The target is a catechol 2,3-dioxygenase-like lactoylglutathione lyase family enzyme from Actinomycetes.

Target sequence: MQVTGITANLSVPDIGAARDFYVDYLGLSVEAFNMGWVARYQSPDGQAVVQLVTRDATAPQDSVISIHVGDDIDEAYEEAKKRGFEIVHPLTTEAWGLRRFFVRAPDGNLINVTSHKDA

Starting nanobody, numbered sequentially: EVQLQASGGGLVQAGGSLRLSCAASGRTDNLAAVAWFRQAPGKEREFVTAIFLLSGSTSYTDSVKGRFTISRDNAKNTVYLEMNSLKPEDTAVYYCATQYFNWNFNFRNEKDYKYWGQGTQVTVSS

Predicted structure:
């Protein structure tokens, strides 16, 4: 498994209300997407990225980070099961096109492992 | 696959204006963003500006902020770059680029754009 990116998932009660802090104060002004329950904001130079999440749409719990991997996500999922890690959300291709699973780290942190296939 | 055609370049005196167009054809649904990059002679290609096609969010490199404006016309599958107050240092070949939406895409990373138009030359004389 090669991790190609990590994004923080920040739990907020309301994404619109959170914009005063994350967009106006912190300057994360570039909205890459907003799906209602999750939105991604970036700094203008693209180097800082966060996601604001109200409640994950399909998973039973919110994750603290999203880990981006390539085409090897199926192998990563099988390895996680082989090692006995707790799978909190099974490997799923979500309705919005993201392929992902949630694994709980031994320290208790919930990790969203994600992949997106090109067309 | 999407195909891009950049146009609108030319020769202009300093202080002048140009409008570049980036027309998309082929499969144009689900594009994340369109960006303009430029390459001056002897220099590396650099990011100029981008627009996210769903949100409309834009970003500009510092040297063009306030002078350049990126916009879109979704009905025509075309992105425009209005360049005002042009300076000799804006002289470059300008490229438009795009990528289909994916969750790993970072709009500032040249390597994240898979589809590129041919360049269009902008020359600004003093």
């Amino acid at each position: 498994m090669q991790v190609t990116g990590i994004t923080a998932n920040l739990s907020v009660p309301d994404i619109g209300a959170a914009r005063d802090f994350y967009v106006d104060y912190l300057g994360l002004s570039v909205e890459a997407f907003n799906m209602g329950w999750v939105a991604r904001y970036q700094s203008p130079d693209g180097q800082a990225v966060v996601q604001l999440v109200t409640r994950d749409a399909t998973a039973p719990q919110d994750s603290v980070i999203s880990i981006h991997v390539g085409d090897d996500i199926d192998e990563a999922y099988e390895e996680a099961k082989k090692r006995g890690f707790e799978i909190v959300h099974p490997l799923t291709t979500e309705a919005w096109g993201l392929r992902r699973f949630f694994v709980r780290a031994p320290d208790g942190n919930l990790i969203n492992v994600t992949s997106h296939k090109d067309a | 696959e999407v195909q891009l055609q950049a146009s609108g370049g030319g020769l202009v005196q300093a202080g002048g204006s140009l409008r570049l167009s980036c027309a998309a054809s082929g499969r144009t649904d689900n594009l994340a963003a369109v960006a303009w990059f430029r390459q001056a002679p002897g220099k590396e290609r650099e990011f100029v500006t981008a627009i996210f096609l769903l949100s409309g969010s834009t970003s500009y490199t510092d040297s063009v902020k306030g002078r350049f404006t990126i916009s879109r016309d979704n009905a025509k599958n075309t992105v425009y770059l209005e360049m005002n107050s042009l300076k000799p240092e804006d002289t470059a070949v300008y490229y438009c680029a795009t990528q289909y939406f994916n969750w790993n895409f970072n709009f500032r990373n040249e390597k994240d754009y898979k589809y590129w138009g041919q360049g269009t030359q902008v020359t600004v004389s003093s």

All structures and binding effects here are model predictions, and experiments might show otherwise.

The first mutant carries T58K in CDR2 and F101I in CDR3. In the starting design, the initial reference, Thr58 grazes target Val30, while Phe101 rests on target Phe33 and hydrogen-bonds through its backbone to target His116. The pair is predicted to be strongly deleterious. No reliable complex emerges; losing the aromatic pairing may matter, though the lysine could also contribute.

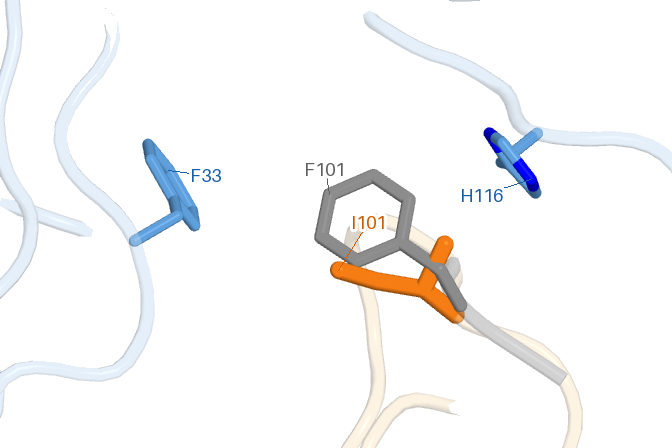
F101I overlaid on the reference pose near target Phe33 and His116, with the old side chain gray, the new one orange and target residues blue. The close-ups each come from a single predicted structure, whose polar contacts are dashed; the text follows the consensus of the predictions, so the two can differ.

W103F and R108Y both alter CDR3. Trp103 lies against target Phe33, Met35, Trp96 and Leu98, its backbone bonded to target Arg40. Arg108 lines target Asp45 and Gly46 and hydrogen-bonds to the backbone of target Pro44. This mutant comes out far behind in the prediction. Its placement is uncertain, but phenylalanine may underfill the hydrophobic site, and tyrosine removes a positive charge beside an acidic residue.

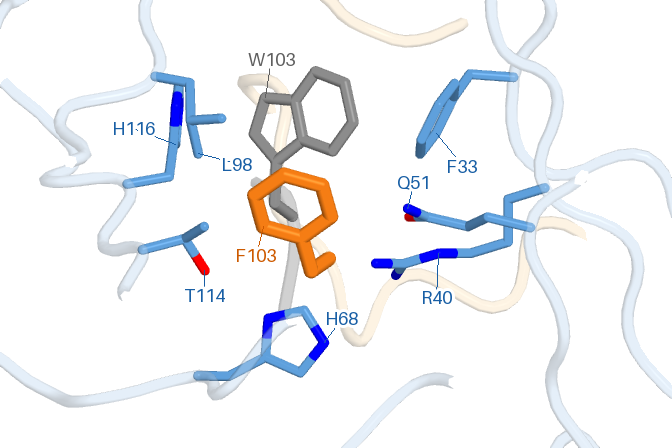
W103F with target residues including Phe33, Arg40 and Leu98.

F101L replaces the ring lying on target Phe33, while E110P changes a CDR3 residue without lasting target contact. The combination is computed to be highly unfavorable, and its binding mode is unresolved. Leucine lacks a flat aromatic face, and proline may distort the loop.

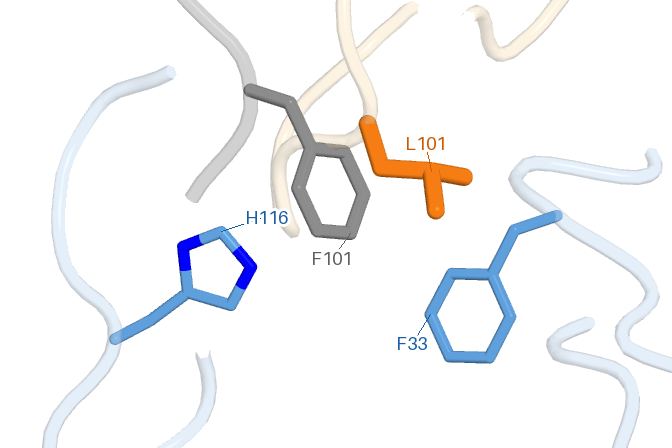
F101L beside target Phe33 and His116.

L54M and S55T are neighbors in CDR2. Leu54 has no persistent partner, whereas Ser55 touches target Glu31 and hydrogen-bonds to its backbone. The mutant is predicted to bind more tightly and becomes the reference. Met54 reaches target Phe33 and Asn34, and Thr55 keeps serine's interactions while also touching Phe33. A flexible chain and an extra methyl group probably bury more surface without sacrificing the hydroxyl, although their shares cannot be separated.

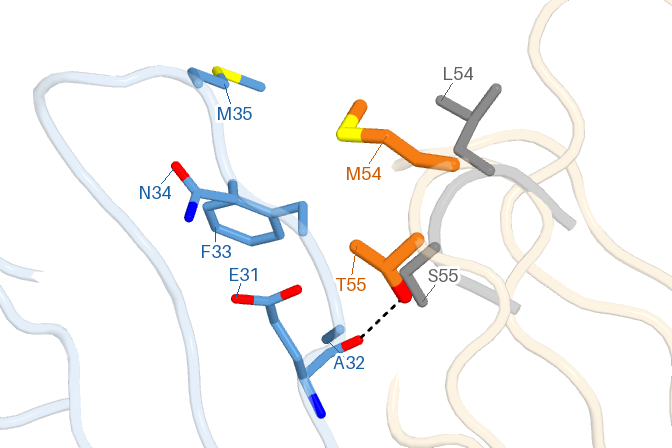
L54M and S55T along target Glu31 to Met35.

T58I changes the residue skimming target Val30, and F107L replaces a CDR3 ring seated on target Val30, Gln42 and Gly46. Binding is predicted to be much weaker. The model cannot settle on a complex, possibly because leucine covers this patch poorly, though the isoleucine may share responsibility.

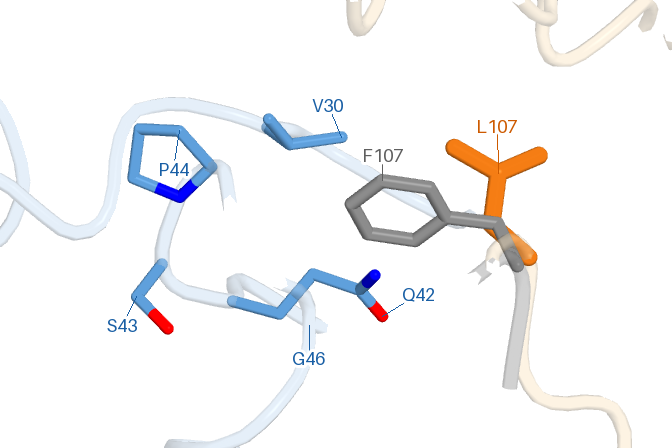
F107L near target Val30, Gln42 and Gly46.

The next mutant combines M54R with F101L. Met54 touches target Phe33 and Asn34, and Phe101 now contacts target Met35 as well as Phe33 and His116. The substitutions are computed to be very unfavorable. No dependable pose results. F101L has now fared badly with two different partners, which casts suspicion on it, but a charge beside target Phe33 could also be costly.

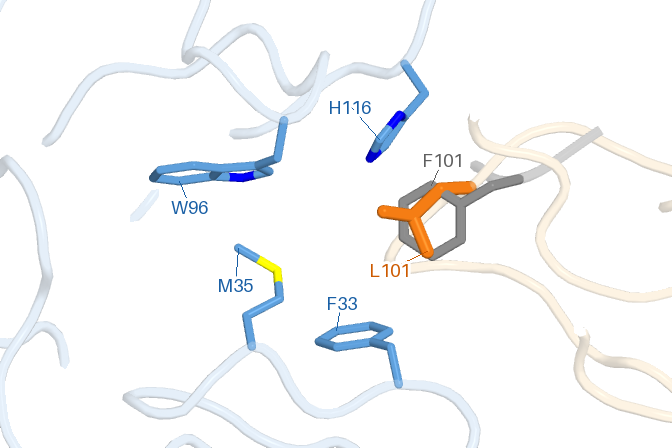
F101L among target Phe33, Met35, Trp96 and His116.

S57K and N102F enlarge two polar residues. Ser57, in CDR2, sits against target Glu31 and hydrogen-bonds to its backbone; Asn102, in CDR3, leans on target His116. In the prediction, this mutant falls far behind. Its contacts cannot be assigned, but lysine lacks the short hydroxyl suited to bonding with a nearby strand, and phenylalanine may crowd the histidine.

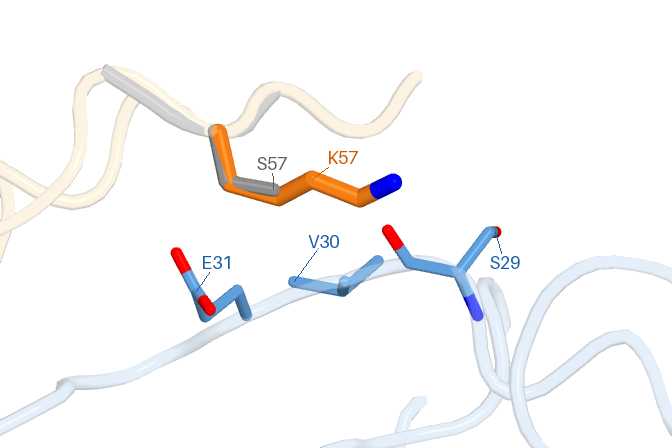
S57K overlaid on the reference pose beside target Ser29, Val30 and Glu31.

S57R replaces the same serine at target Glu31, while R108F removes the arginine along target Pro44 to Gly46. A strongly deleterious effect is predicted, again without a trustworthy complex. A positive charge near Glu31 might look attractive, but serine's bond is to the backbone, and phenylalanine cannot supply the hydrogen bond Arg108 makes.

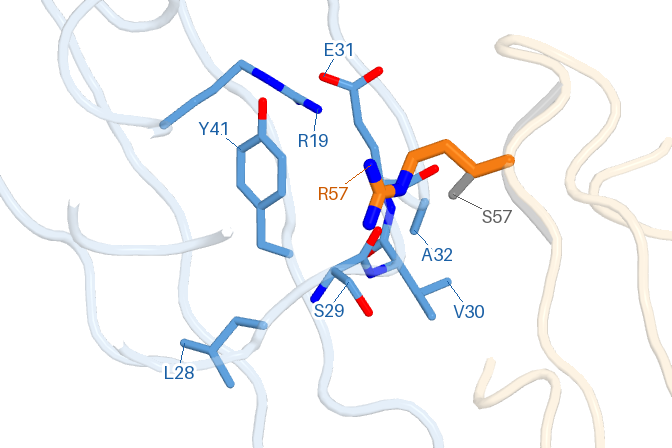
S57R overlaid on the reference pose near target Ser29 to Ala32.

Q99R and N104Y both lie in CDR3. Gln99 has no regular target contact, and Asn104 touches and hydrogen-bonds to target His68. This mutant comes out ahead in the prediction and takes over as the reference. Arg99 forms a salt bridge with target Asp118, while Tyr104 spans target His68, Leu98 and Thr114, hydrogen-bonding to the threonine.

Nearby, binder Asn102 gains hydrogen bonds to target Asp118 and the His116 backbone, and binder Trp103 gains one to target Gln51. The binder loses Trp103's backbone bond to target Arg40, along with the contacts of Asn106 and Arg108 with target Gly46. The new charge pair and broader packing together seem to outweigh these losses.

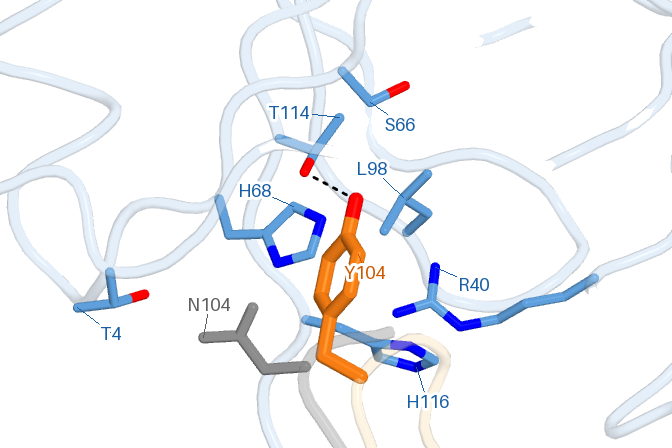
N104Y with target residues including His68, Leu98 and Thr114.

S59D changes a CDR2 serine hydrogen-bonded to the backbone of target Pro44, and F107Y adds a hydroxyl to the ring on target Val30, Gln42 and Gly46. The mutant is predicted to bind more weakly, so the reference stands. Tyr107 keeps its packing and bonds to the Pro44 backbone, while Asp59 merely touches Val30 and Pro44. Binder Trp103 regains its bond to target Arg40. Aspartate cannot ordinarily donate a hydrogen bond and adds negative charge near target Asp45, which may offset these gains.

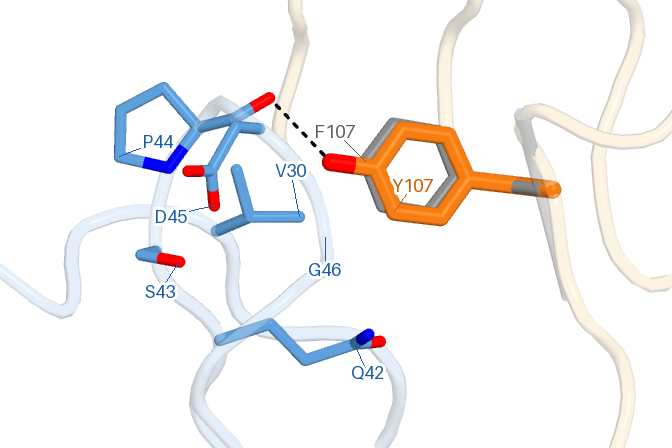
F107Y beside target Val30 and Gln42 to Gly46.

M54Y replaces the methionine on target Phe33 and Asn34. It accompanies S57D, at a serine now touching target Val30 and Glu31 and bonded to the backbones of target Ser29 and Glu31. The computed effect is severely unfavorable, and the binder has no well-defined position. Aspartate may be repelled by Glu31, and rigid tyrosine may fit less readily than methionine.

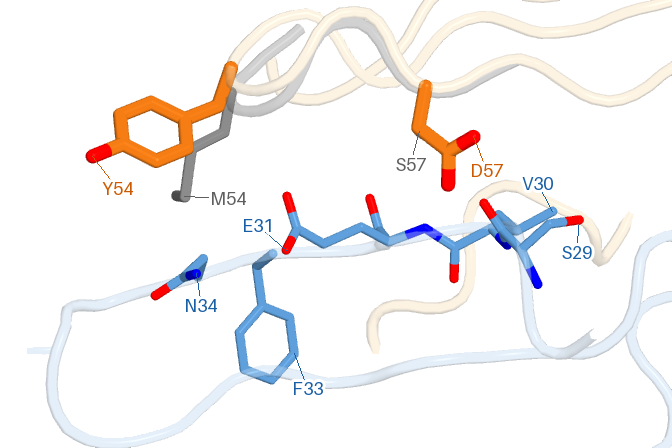
M54Y and S57D overlaid on the reference pose near target Ser29, Glu31, Phe33 and Asn34.

S57R and F101R put arginines in place of the serine on target Ser29 to Glu31 and the ring on target Phe33, Met35 and His116. The prediction places this mutant far behind. With no credible pose, the cause is uncertain, but one substitution removes a compact hydroxyl and the other brings charge to a largely nonpolar patch.

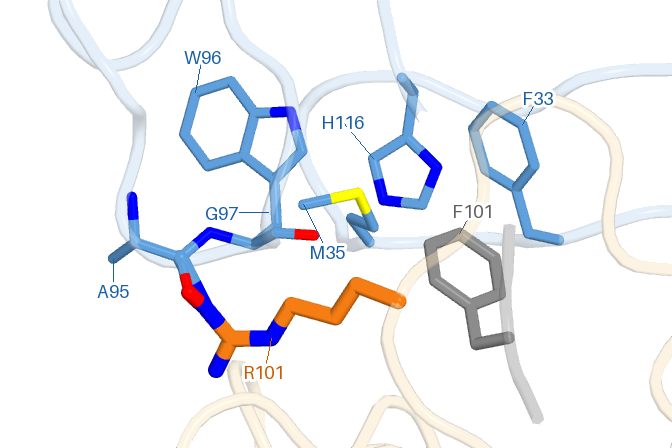
F101R near target Phe33, Met35, Trp96 and His116.

Y104E exchanges the ring on target His68, Leu98 and Thr114 for an acid, while K114R changes a binder CDR3 lysine that brushes target Asp118. The pair is predicted to be deleterious. Yet Glu104 forms a salt bridge with target Arg40, and binder Arg114 forms another with Asp118. Binder Tyr100 also reaches target Ala119 and Trp103 recovers its Arg40 bond, while Ser57 loses its bond to target Ser29. Glu104 retains His68 but gives up Leu98 and Thr114, suggesting that salt bridges, which must compete with water, do not repay the lost aromatic packing.

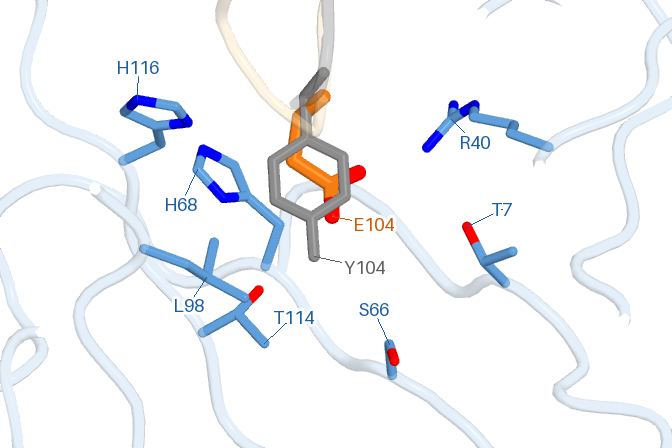
Y104E with target residues including Arg40, His68, Leu98 and Thr114.

V34I alters a CDR1 residue with no sustained target contact, and Y104W enlarges the ring on target His68, Leu98 and Thr114. This mutant is computed to be favorable and becomes the reference. Trp104 leaves Leu98 but spreads over two target strands, Gly5 to Thr7 and Ser66 to His68, keeping a hydrogen bond to Thr114. Binder Trp103 again bonds to target Arg40. The broad indole is the likelier source of the gain, although Ile34, which likewise makes no lasting contact, could help indirectly.

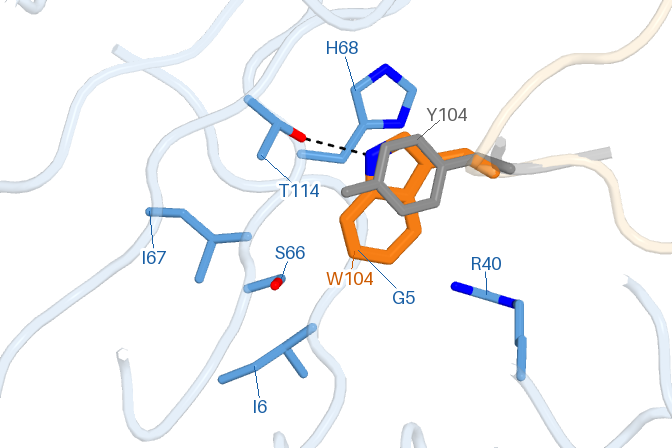
Y104W with target residues including Gly5, Ile6, Ser66, His68 and Thr114.

W103Y and F107V shrink two CDR3 residues. Trp103 now contacts target Phe33, Met35, Val38, Gln51, Trp96, Leu98 and His116, and Phe107 covers target Val30, Gln42, Pro44 and Gly46. Weaker binding is predicted. Tyr103 preserves the hydrogen bonds and adds one to target Ser66, but loses Met35, Val38 and Trp96, while Val107 has no stable partner. The extra bond apparently cannot replace so much hydrophobic contact.

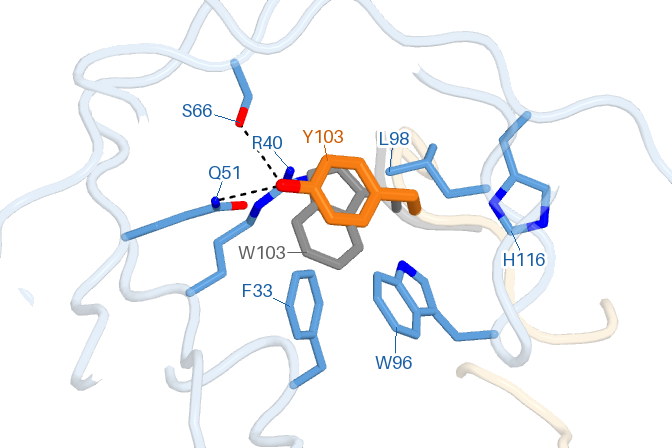
W103Y with target residues including Phe33, Gln51, Ser66 and Trp96.

F52L and F107L replace two rings that share target Val30. Phe52, in CDR2, also touches target Ala32, and Phe107 extends to target Gln42, Pro44 and Gly46. The mutant comes out behind in the prediction. Leu52 keeps only Ala32, and Leu107 just skims Val30 and Gln42. Although binder Trp104 picks up target Arg40, the leucines seem too small to cover the Val30 patch.

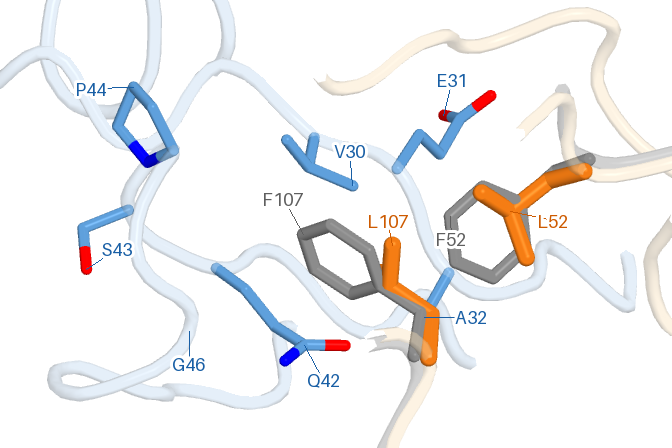
F52L and F107L with target residues including Val30, Ala32 and Gln42.

S57Y replaces the serine bonded to the backbone of target Glu31, and F105N changes a CDR3 ring that lightly touches target Gln42. The combination is predicted to be strongly deleterious and yields no convincing complex. Tyrosine's hydroxyl may sit too far out to replace serine's, and Phe105 may support the loop in ways its contacts do not reveal.

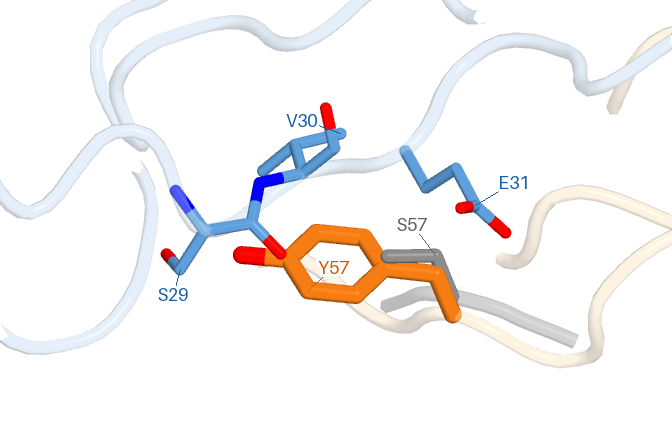
S57Y overlaid on the reference pose beside target Ser29, Val30 and Glu31.

The best design overall carries V34I, L54M, S55T, Q99R and N104W. It has a confidently modelled interface and is predicted to bind much more tightly than the starting nanobody.

Final sequence: EVQLQASGGGLVQAGGSLRLSCAASGRTDNLAAIAWFRQAPGKEREFVTAIFLMTGSTSYTDSVKGRFTISRDNAKNTVYLEMNSLKPEDTAVYYCATRYFNWWFNFRNEKDYKYWGQGTQVTVSS

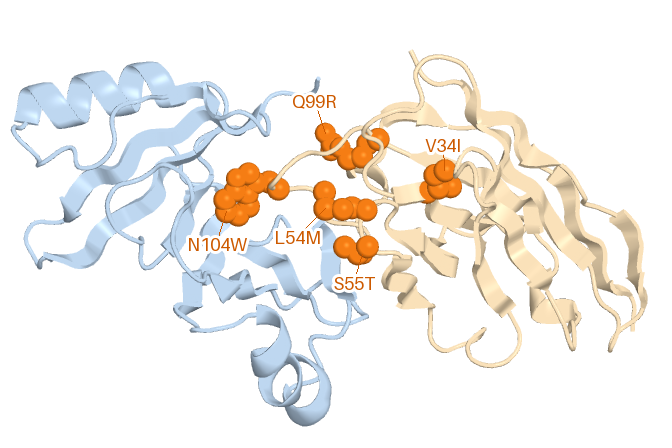
The final complex, with the target pale blue, the binder pale orange and the side chains that differ from the start as orange spheres.

Against this target, the predictions favor broad aromatic side chains in CDR3. These are Phe101 on target Phe33 and Met35, Trp103 in the hydrophobic site that includes target Trp96 and Leu98, and Trp104 across the strands bearing target Ile6 and His68. Binder Phe107 and Phe52 together cover target Val30.

Around this core, the favored binder has flexible Met54 beside target Phe33 and small hydroxyl residues at 55, 57 and 59, bonded to the backbones of target Glu31 and Pro44. Binder Arg99 and Asn102 engage target Asp118, and Arg108 lies along the loop bearing target Asp45.

The predictions argue against shrinking the aromatic residues, trading their packing for salt bridges, placing bulk or charge at binder position 57, or putting an acid at 59. Because every mutant carries two substitutions, these preferences are inferences, best supported at positions 57, 101, 104 and 107, where several replacements tell a consistent story.